Mutating a minibinder against a DprA winged helix domain

The target is a DprA winged helix domain-containing protein from Lentisphaerota, and the sequence used here may be just one domain of it. All structures and binding effects described below are computed, and none has been measured.

Target sequence: MEEFEFLPELAPAHNLKVIDGHGVKDESDLAALKLDEDECRIIGLLKNGDASADSLSAEAGIGTGKLLSLLMKMEMKKLISQLPGKRFSLRK

Starting design: PSEENVTEEDLKEFYKNIVETLKEEEKKAGGKGALDRLWRIFLPYIRELIRLKRILERKKRAS

Predicted structure:
Amino acid sequence: MEEFEFLPELAPAHNLKVIDGHGVKDESDLAALKLDEDECRIIGLLKNGDASADSLSAEAGIGTGKLLSLLMKMEMKKLISQLPGKRFSLRK
Amino acid sequence: PSEENVTEEDLKEFYKNIVETLKEEEKKAGGKGALDRLWRIFLPYIRELIRLKRILERKKRAS
């Protein structure tokens, strides 16, 4: 029986505190994220114009959870910008 | 058509990636001012995570 503890009330400050306290993850999870086909596909789609996360998920054939993770990381790398209304565009 | 084929594995992976990314960016920034900016970027993703979790819970009860 595998359970996840999603704490919706892990709101702003407490989540960051967990990061500060104790790292549970390993680098093995990061090994595949260099120049992913998915990242290239998302960039290609955004070259056609701004798109929503739902649209990108459908067009790229990527699950919503995985897509959001990719978009978040791409935004951190300054490849894309988030617009109001859950839309994304290539960084200007 | 139902596009929200959300699984517990998807949510676990998403949450794990959020935590790892926050930790990496906090190390790079080395300060609390950067955390405030990072928080603003991450908040929409956390909201979506919570939304997807509620959808999954509803599906579990509705089955």
């Amino acid at each position: 029986m595998e359970e996840f503890e999603f704490l919706p009330e892990l709101a702003p400050a407490h989540n960051l505190k967990v990061i500060d306290g104790h790292g549970v993850k390993d680098e093995s999870d990061l090994a595949a994220l260099k120049l992913d086909e998915d990242e290239c596909r998302i960039i290609g789609l955004l070259k056609n114009g701004d798109a929503s996360a739902d649209s990108l998920s459908a067009e790229a054939g990527i699950g919503t959870g995985k897509l959001l993770s990719l978009l978040m990381k791409m935004e951190m790398k300054k490849l894309i910008s988030q617009l109001p209304g859950k839309r994304f565009s290539l960084r200007k | 058509p139902s596009e929200e084929n959300v699984t517990e594995e998807d949510l676990k992976e998403f949450y794990k990636n959020i935590v790892e990314t926050l930790k990496e960016e906090e190390k790079k920034a080395g300060g609390k001012g950067a955390l405030d900016r990072l928080w603003r970027i991450f908040l929409p993703y956390i909201r979506e995570l919570i939304r997807l979790k509620r959808i999954l819970e509803r599906k579990k009860r509705a089955s």

The design is a 63-residue minibinder that lays two helices against a mostly helical face of the target. From the first helix, Phe14 rests on the target's Gly65, Leu68 and Ser69, while Ile18 and Thr21 meet its Met72. From the second, Leu38, Ile41 and Phe42 gather around the target's Met76, and Tyr45 lies against its Leu68, Leu71, Met72 and Phe88. Polar links border this greasy center, joining the binder's Asn17, Tyr45 and Glu48 to the target's Ser69, Glu75 and Lys86, respectively.

Every mutation is in the binder. Each trial is made from, and compared with, the best design so far, called the baseline.

Trial 1. Glu48Gly removes a second-helix side chain that touches the target's Leu68 and forms a salt bridge with its Lys86. Computed binding goes down, and the baseline stays. The variant cannot be placed reliably on the target, so its contacts are unknown. Glycine gives up both the charge and the packing, and it tends to loosen helices, so any of these could be the cause.

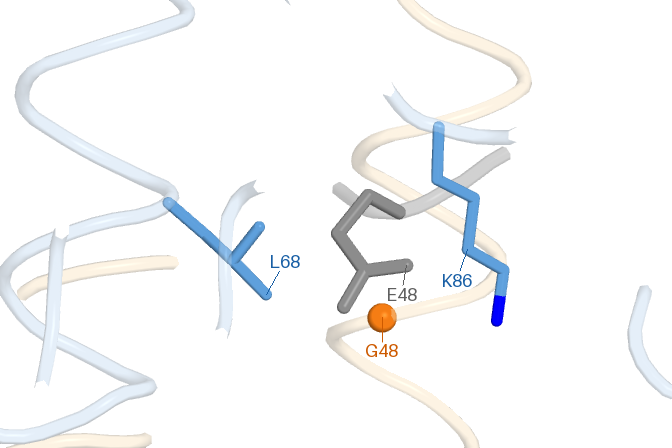
Glu48Gly near the target's Leu68 and Lys86, with the old side chain in gray, the new one in orange and target residues in blue. The close-ups each come from a single predicted structure, whose polar contacts are dashed; the text follows the consensus of the predictions, so the two can differ.

Trial 2. Lys16His + Asn17Glu + Pro44Ser touches both helices. Lys16 has no lasting partner, Asn17 hydrogen-bonds to the target's Ser69 and leans on its Lys73, and Pro44 rests against its Gln82. The score hardly moves, and the set is dropped. Glu17 trades the hydrogen bond for a salt bridge with Lys73, Ser44 only grazes Gln82, and His16 stays unengaged. As the binder resettles, its Glu13 reaches the target's Lys66, but Phe42 and Tyr45 each lose some packing. Gains and losses may simply cancel.

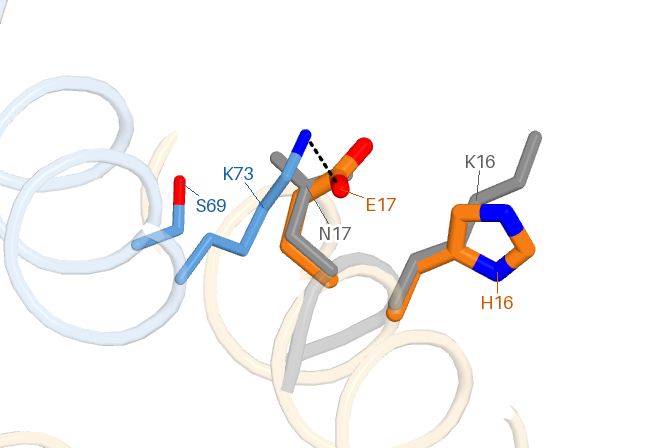
Asn17Glu and Lys16His, shown with the target's Ser69 and Lys73.

Trial 3. Glu20Trp puts a large aromatic ring at a first-helix position with no regular target contact. The modelled interface is about as good as before, so the baseline stands. Although the binder moves somewhat, Trp20 finds no partner either. A hydrophobic side chain presumably earns little unless there is a surface for it to cover.

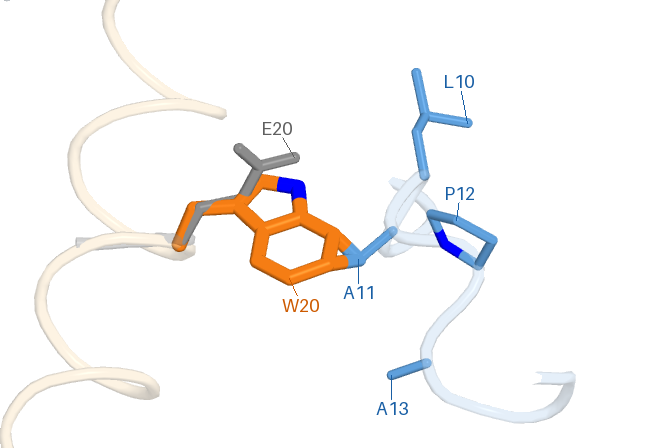
Glu20Trp, shown with the target's Leu10, Ala11, Pro12 and Ala13.

Trial 4. Ile41Tyr + Tyr45Val + Glu48Trp rewrites the second helix's contact face. Ile41 lies on the target's Glu75 and Met76, Tyr45 covers its hydrophobic center and hydrogen-bonds to Glu75, and Glu48 pairs with its Lys86. The variant is inferior by the score and is discarded. No dependable bound structure emerges. Valine lacks tyrosine's reach and hydroxyl, tryptophan cannot form the salt bridge, and Tyr41 may crowd its neighbors, but these effects cannot be separated.

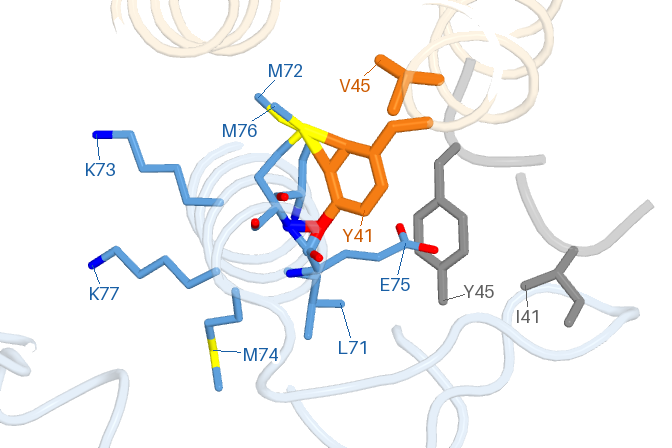
Tyr45Val and Ile41Tyr beside the target's stretch from Leu71 to Lys77.

Trial 5. In Glu8Met + Phe14Tyr + Thr21Trp, the loop residue Glu8 just brushes the target's Glu2, Phe14 sits over its Gly65, Leu68 and Ser69, and Thr21 meets its Met72. The modelled interface deteriorates, leaving the baseline in place. The binder's position becomes uncertain. An added hydroxyl at 14 or a bulky ring at 21 might not fit where the helices lie close together, though neither is tested alone.

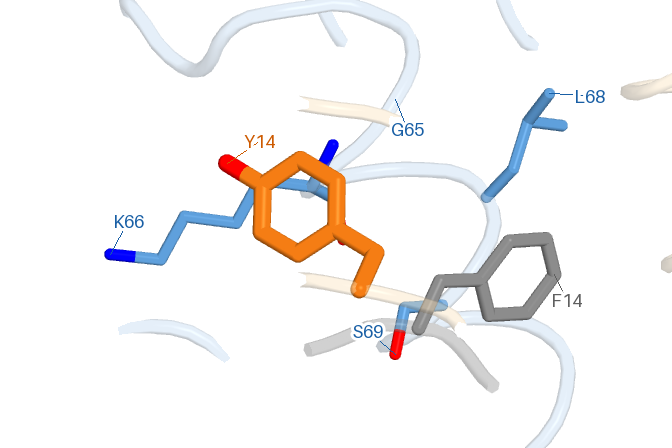
Phe14Tyr, shown with the target's Gly65, Lys66, Leu68 and Ser69.

Trial 6. Lys23Met removes a positive charge from a first-helix position that has no consistent contact with the target. Computed binding stays roughly level, and the mutation is not kept. That would suit a position outside the interface, but the variant's placement is too uncertain to confirm this reading.

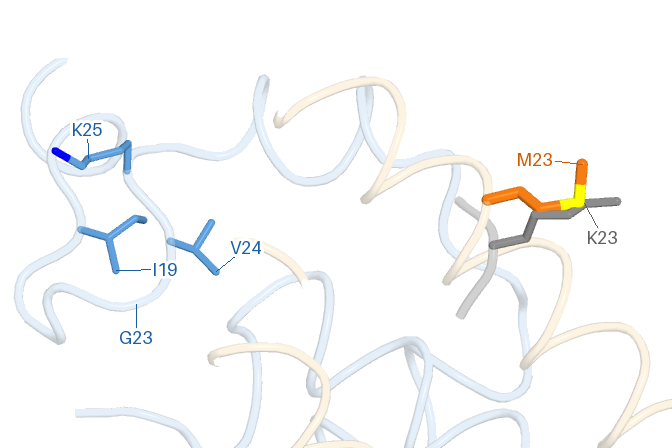
Lys23Met, shown with the target's Ile19, Gly23, Val24 and Lys25.

Trial 7. Pro44Arg replaces the second-helix proline that rests against the target's Gln82. Computed binding goes up, and this variant becomes the baseline. Arg44 forms a salt bridge with the target's Glu75 and a hydrogen bond with Gln82. The binder adjusts, bringing its Arg37 to the backbone of Glu75, while its Phe42 loses contact with the target's Met72 and Met76. Removing a proline can itself help a helix, but serine here brought no net gain in trial 2, albeit alongside other mutations. Arginine's length and charge therefore seem the likelier explanation.

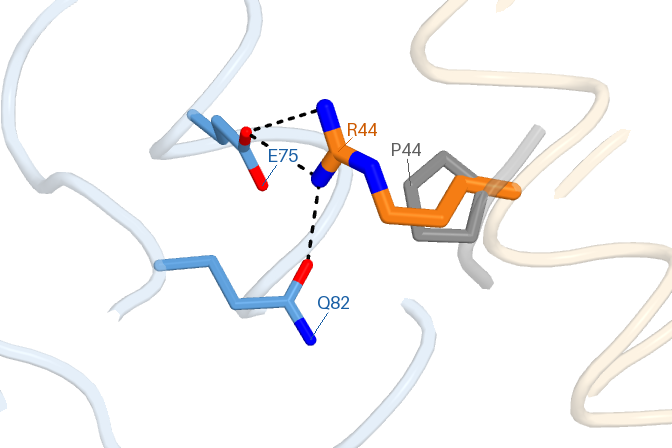
Pro44Arg, shown with the target's Glu75 and Gln82.

Trial 8. Pro1Leu + Ile41Val + Glu48Gln alters the terminal Pro1, which skims the target's Asp54, along with Ile41 on its Glu75 and Met76, and Glu48, the partner of its Lys86. Computed binding goes down sharply, so the Arg44 baseline remains. The model offers no trustworthy arrangement. Valine shortens a central hydrophobic side chain and glutamine removes a charge, so even conservative-looking changes may be costly here, though the blame cannot be divided.

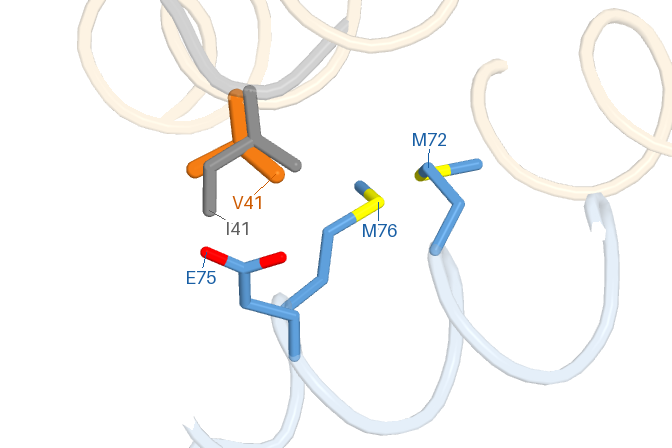
Ile41Val, shown with the target's Met72, Glu75 and Met76.

Trial 9. Ser2Asn + Trp39Ile + Ile41Ser changes the N-terminal loop and the second helix. Ser2 hydrogen-bonds to the target's Asp54, Trp39 has no stable target contact, and Ile41 covers its Glu75 and Met76. By the score the result is far inferior, and it is set aside. With no reliable complex to inspect, one possibility is that small, polar Ser41 leaves Met76 poorly covered. Losing Trp39 could also disturb the binder's own fold.

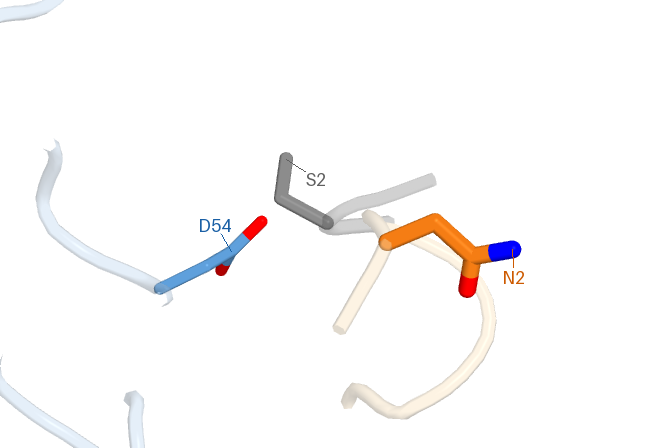
Ser2Asn, shown with the target's Asp54.

Trial 10. Glu13Arg + Thr21Tyr + Glu25Tyr runs along the first helix, where Glu13 touches the target's Lys66, Thr21 its Met72 and Lys73, and Glu25 its Met76. The modelled interface deteriorates, and the baseline is unchanged. How the variant sits is unresolved. Arg13 would bring a positive charge toward a lysine, and the tyrosines may be too large, echoing the set with Trp21 in trial 5.

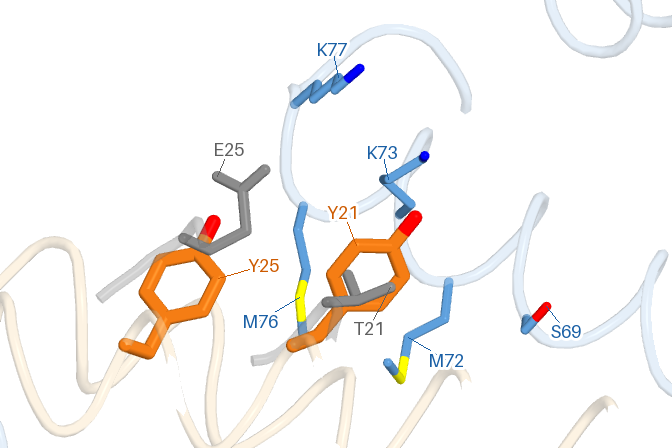
Thr21Tyr and Glu25Tyr, shown with the target's Ser69, Met72, Lys73, Met76 and Lys77.

Trial 11. Thr21Val swaps a hydroxyl for a methyl group in the residue touching the target's Met72 and Lys73. Computed binding is essentially unchanged, so threonine stays. The binder slides, and Val21 meets the target's Met76 instead, while the binder's Glu25 loses that contact. This suggests that the hydroxyl is dispensable and that a similarly compact side chain will do.

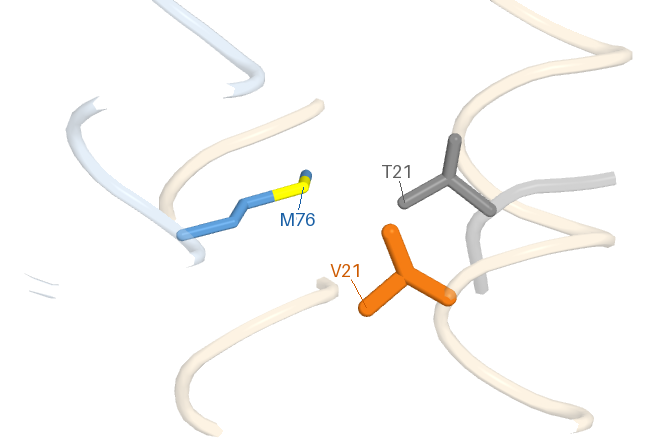
Thr21Val, shown with the target's Met76.

Trial 12. Asn17Asp adds a negative charge to the residue that hydrogen-bonds to the target's Ser69. The score shows no real difference, and the baseline holds. Asp17 keeps the hydrogen bond and gains a salt bridge with the target's Lys73. Meanwhile the binder's Ser2 comes away from the target's Asp54, and its Asp10 from Gly65. Those losses may offset the bridge, and exposed charge pairs are often worth little because water competes for them.

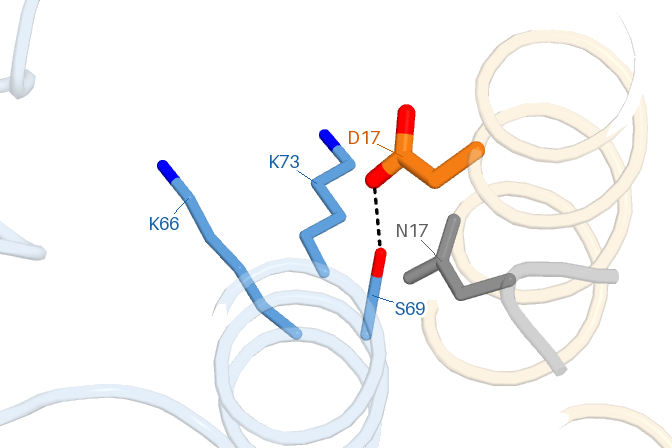
Asn17Asp, shown with the target's Lys66, Ser69 and Lys73.

Trial 13. Pro1Ser + Asp10Glu + Asn17Asp combines that mutation with changes at Pro1, in faint contact with the target's Asp54, and Asp10, which rests on its Gly65. The modelled interface improves, and all three enter the baseline. Asp17 again engages the target's Ser69 and Lys73, and the binder's Leu52 regains the target's Thr64. Ser1 only brushes Asp54, and Glu10 lightly meets the target's Gly63, Thr64 and Gly65. Since Asp17 alone was neutral, the gain probably needs at least one of the other mutations, but their slight contacts do not explain it.

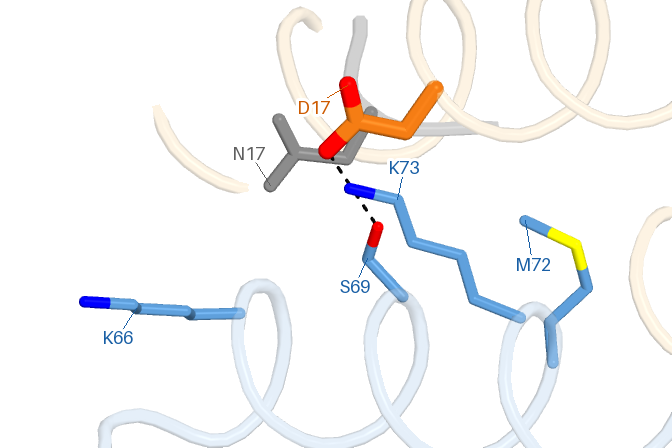
Asn17Asp, shown with the target's Lys66, Ser69, Met72 and Lys73.

Trial 14. Glu10Pro + Leu22Glu + Leu52Thr involves the interface margins. Glu10 skims the target's Gly63 to Gly65, Leu22 grazes its Met76, and Leu52 lies against its Thr64. Computed binding drops steeply, and none of these is retained. No credible bound position is found. Proline may distort the first helix, and making both leucines polar could weaken the binder's core as well as its interface.

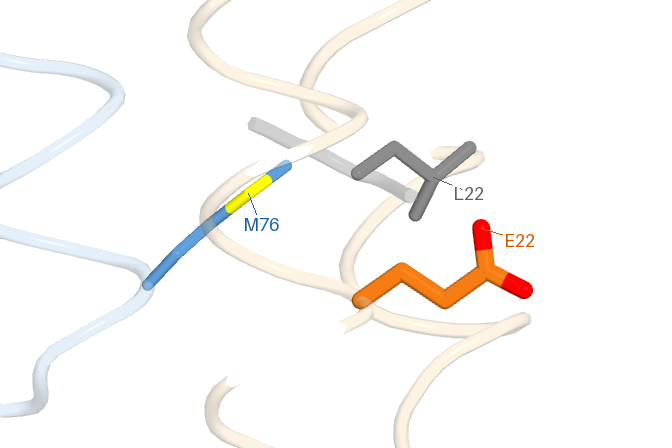
Leu22Glu, shown with the target's Met76.

Trial 15. Ser2Pro + Lys32Arg + Leu38Ala replaces Ser2, now hydrogen-bonded to the target's Asp54 and Thr64, the unengaged Lys32, and Leu38, which touches its Met76. This set is superior by the score and is carried forward. Pro2 nestles against the target's Ser57 and Ala58 and keeps a backbone hydrogen bond to Thr64, and the binder's Glu3 adds another. Ala38 still reaches Met76, while Arg32 has no partner. The binder's Arg37 loses a backbone bond to Met76 but also escapes the like charge of the target's Lys78. A stiffer, better-seated N-terminal loop is a plausible cause, though no mutation is isolated.

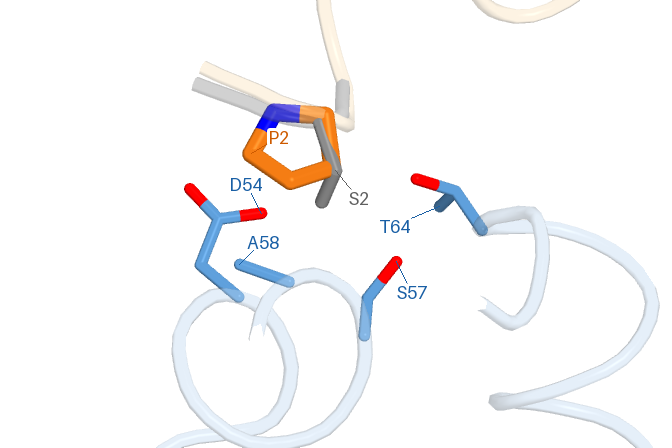
Ser2Pro, shown with the target's Asp54, Ser57, Ala58 and Thr64.

Trial 16. Leu22Tyr enlarges a first-helix residue that has no persistent target contact in this baseline. Computed binding goes up, making the variant the baseline. Tyr22 itself only skims the target's Met72, but the binder settles differently. Its Glu3 gains a backbone hydrogen bond to the target's Asp54, and its Glu10 and Phe14 close onto Gly65, while Asp17 eases off Lys73. The benefit is probably indirect, with the ring perhaps adjusting how the helices sit.

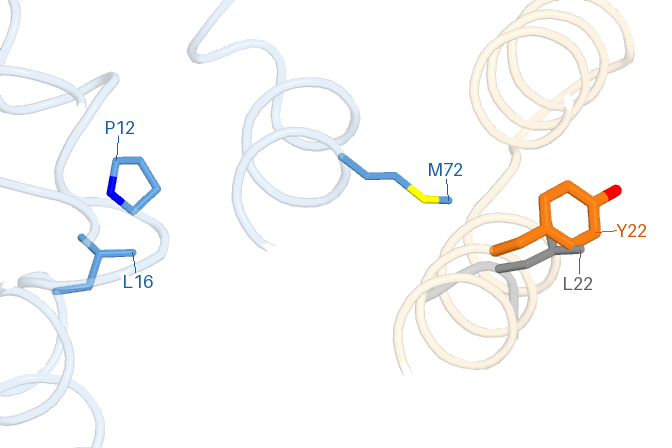
Leu22Tyr, shown with the target's Pro12, Leu16 and Met72.

The best design overall is that of trial 16, which carries Pro1Ser + Ser2Pro + Asp10Glu + Asn17Asp + Leu22Tyr + Lys32Arg + Leu38Ala + Pro44Arg. It is far superior to the start by the score, and its interface is predicted with confidence.

Final design: SPEENVTEEELKEFYKDIVETYKEEEKKAGGRGALDRAWRIFLRYIRELIRLKRILERKKRAS

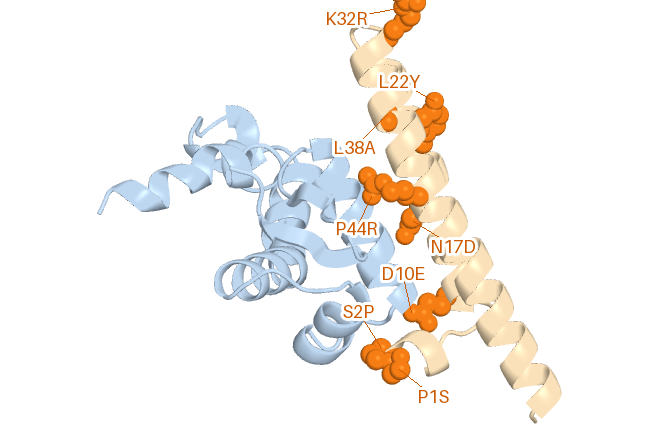
The whole final complex, with the target in pale blue, the binder in pale orange and side chains that differ from the start as orange spheres.

The predictions favor a binder that covers the target's Leu68, Leu71, Met72 and Met76 with well-fitted hydrophobic side chains: Phe14, Ile18, Ile41, Phe42 and Tyr45, whose hydroxyl also reaches the target's Glu75. Compact residues suffice at binder positions 21 and 38, and tyrosine is preferred to leucine at 22. Around the rim, they favor arginine at 44 for the target's Glu75 and Gln82, glutamate at 48 for its Lys86, and a short hydrogen-bonding residue at 17 for its Ser69. The best model also seats the binder's N-terminal loop, with Pro2, against the target's Asp54, Ser57, Ala58 and Thr64.

The clearest thing to avoid is stripping away the Glu48 side chain. Replacing Ile41 or Tyr45, putting large rings at 21 and making Leu52 or position 22 polar also look risky, although those warnings come only from combined mutations. Hydrophobic side chains that find no partner bring no predicted gain.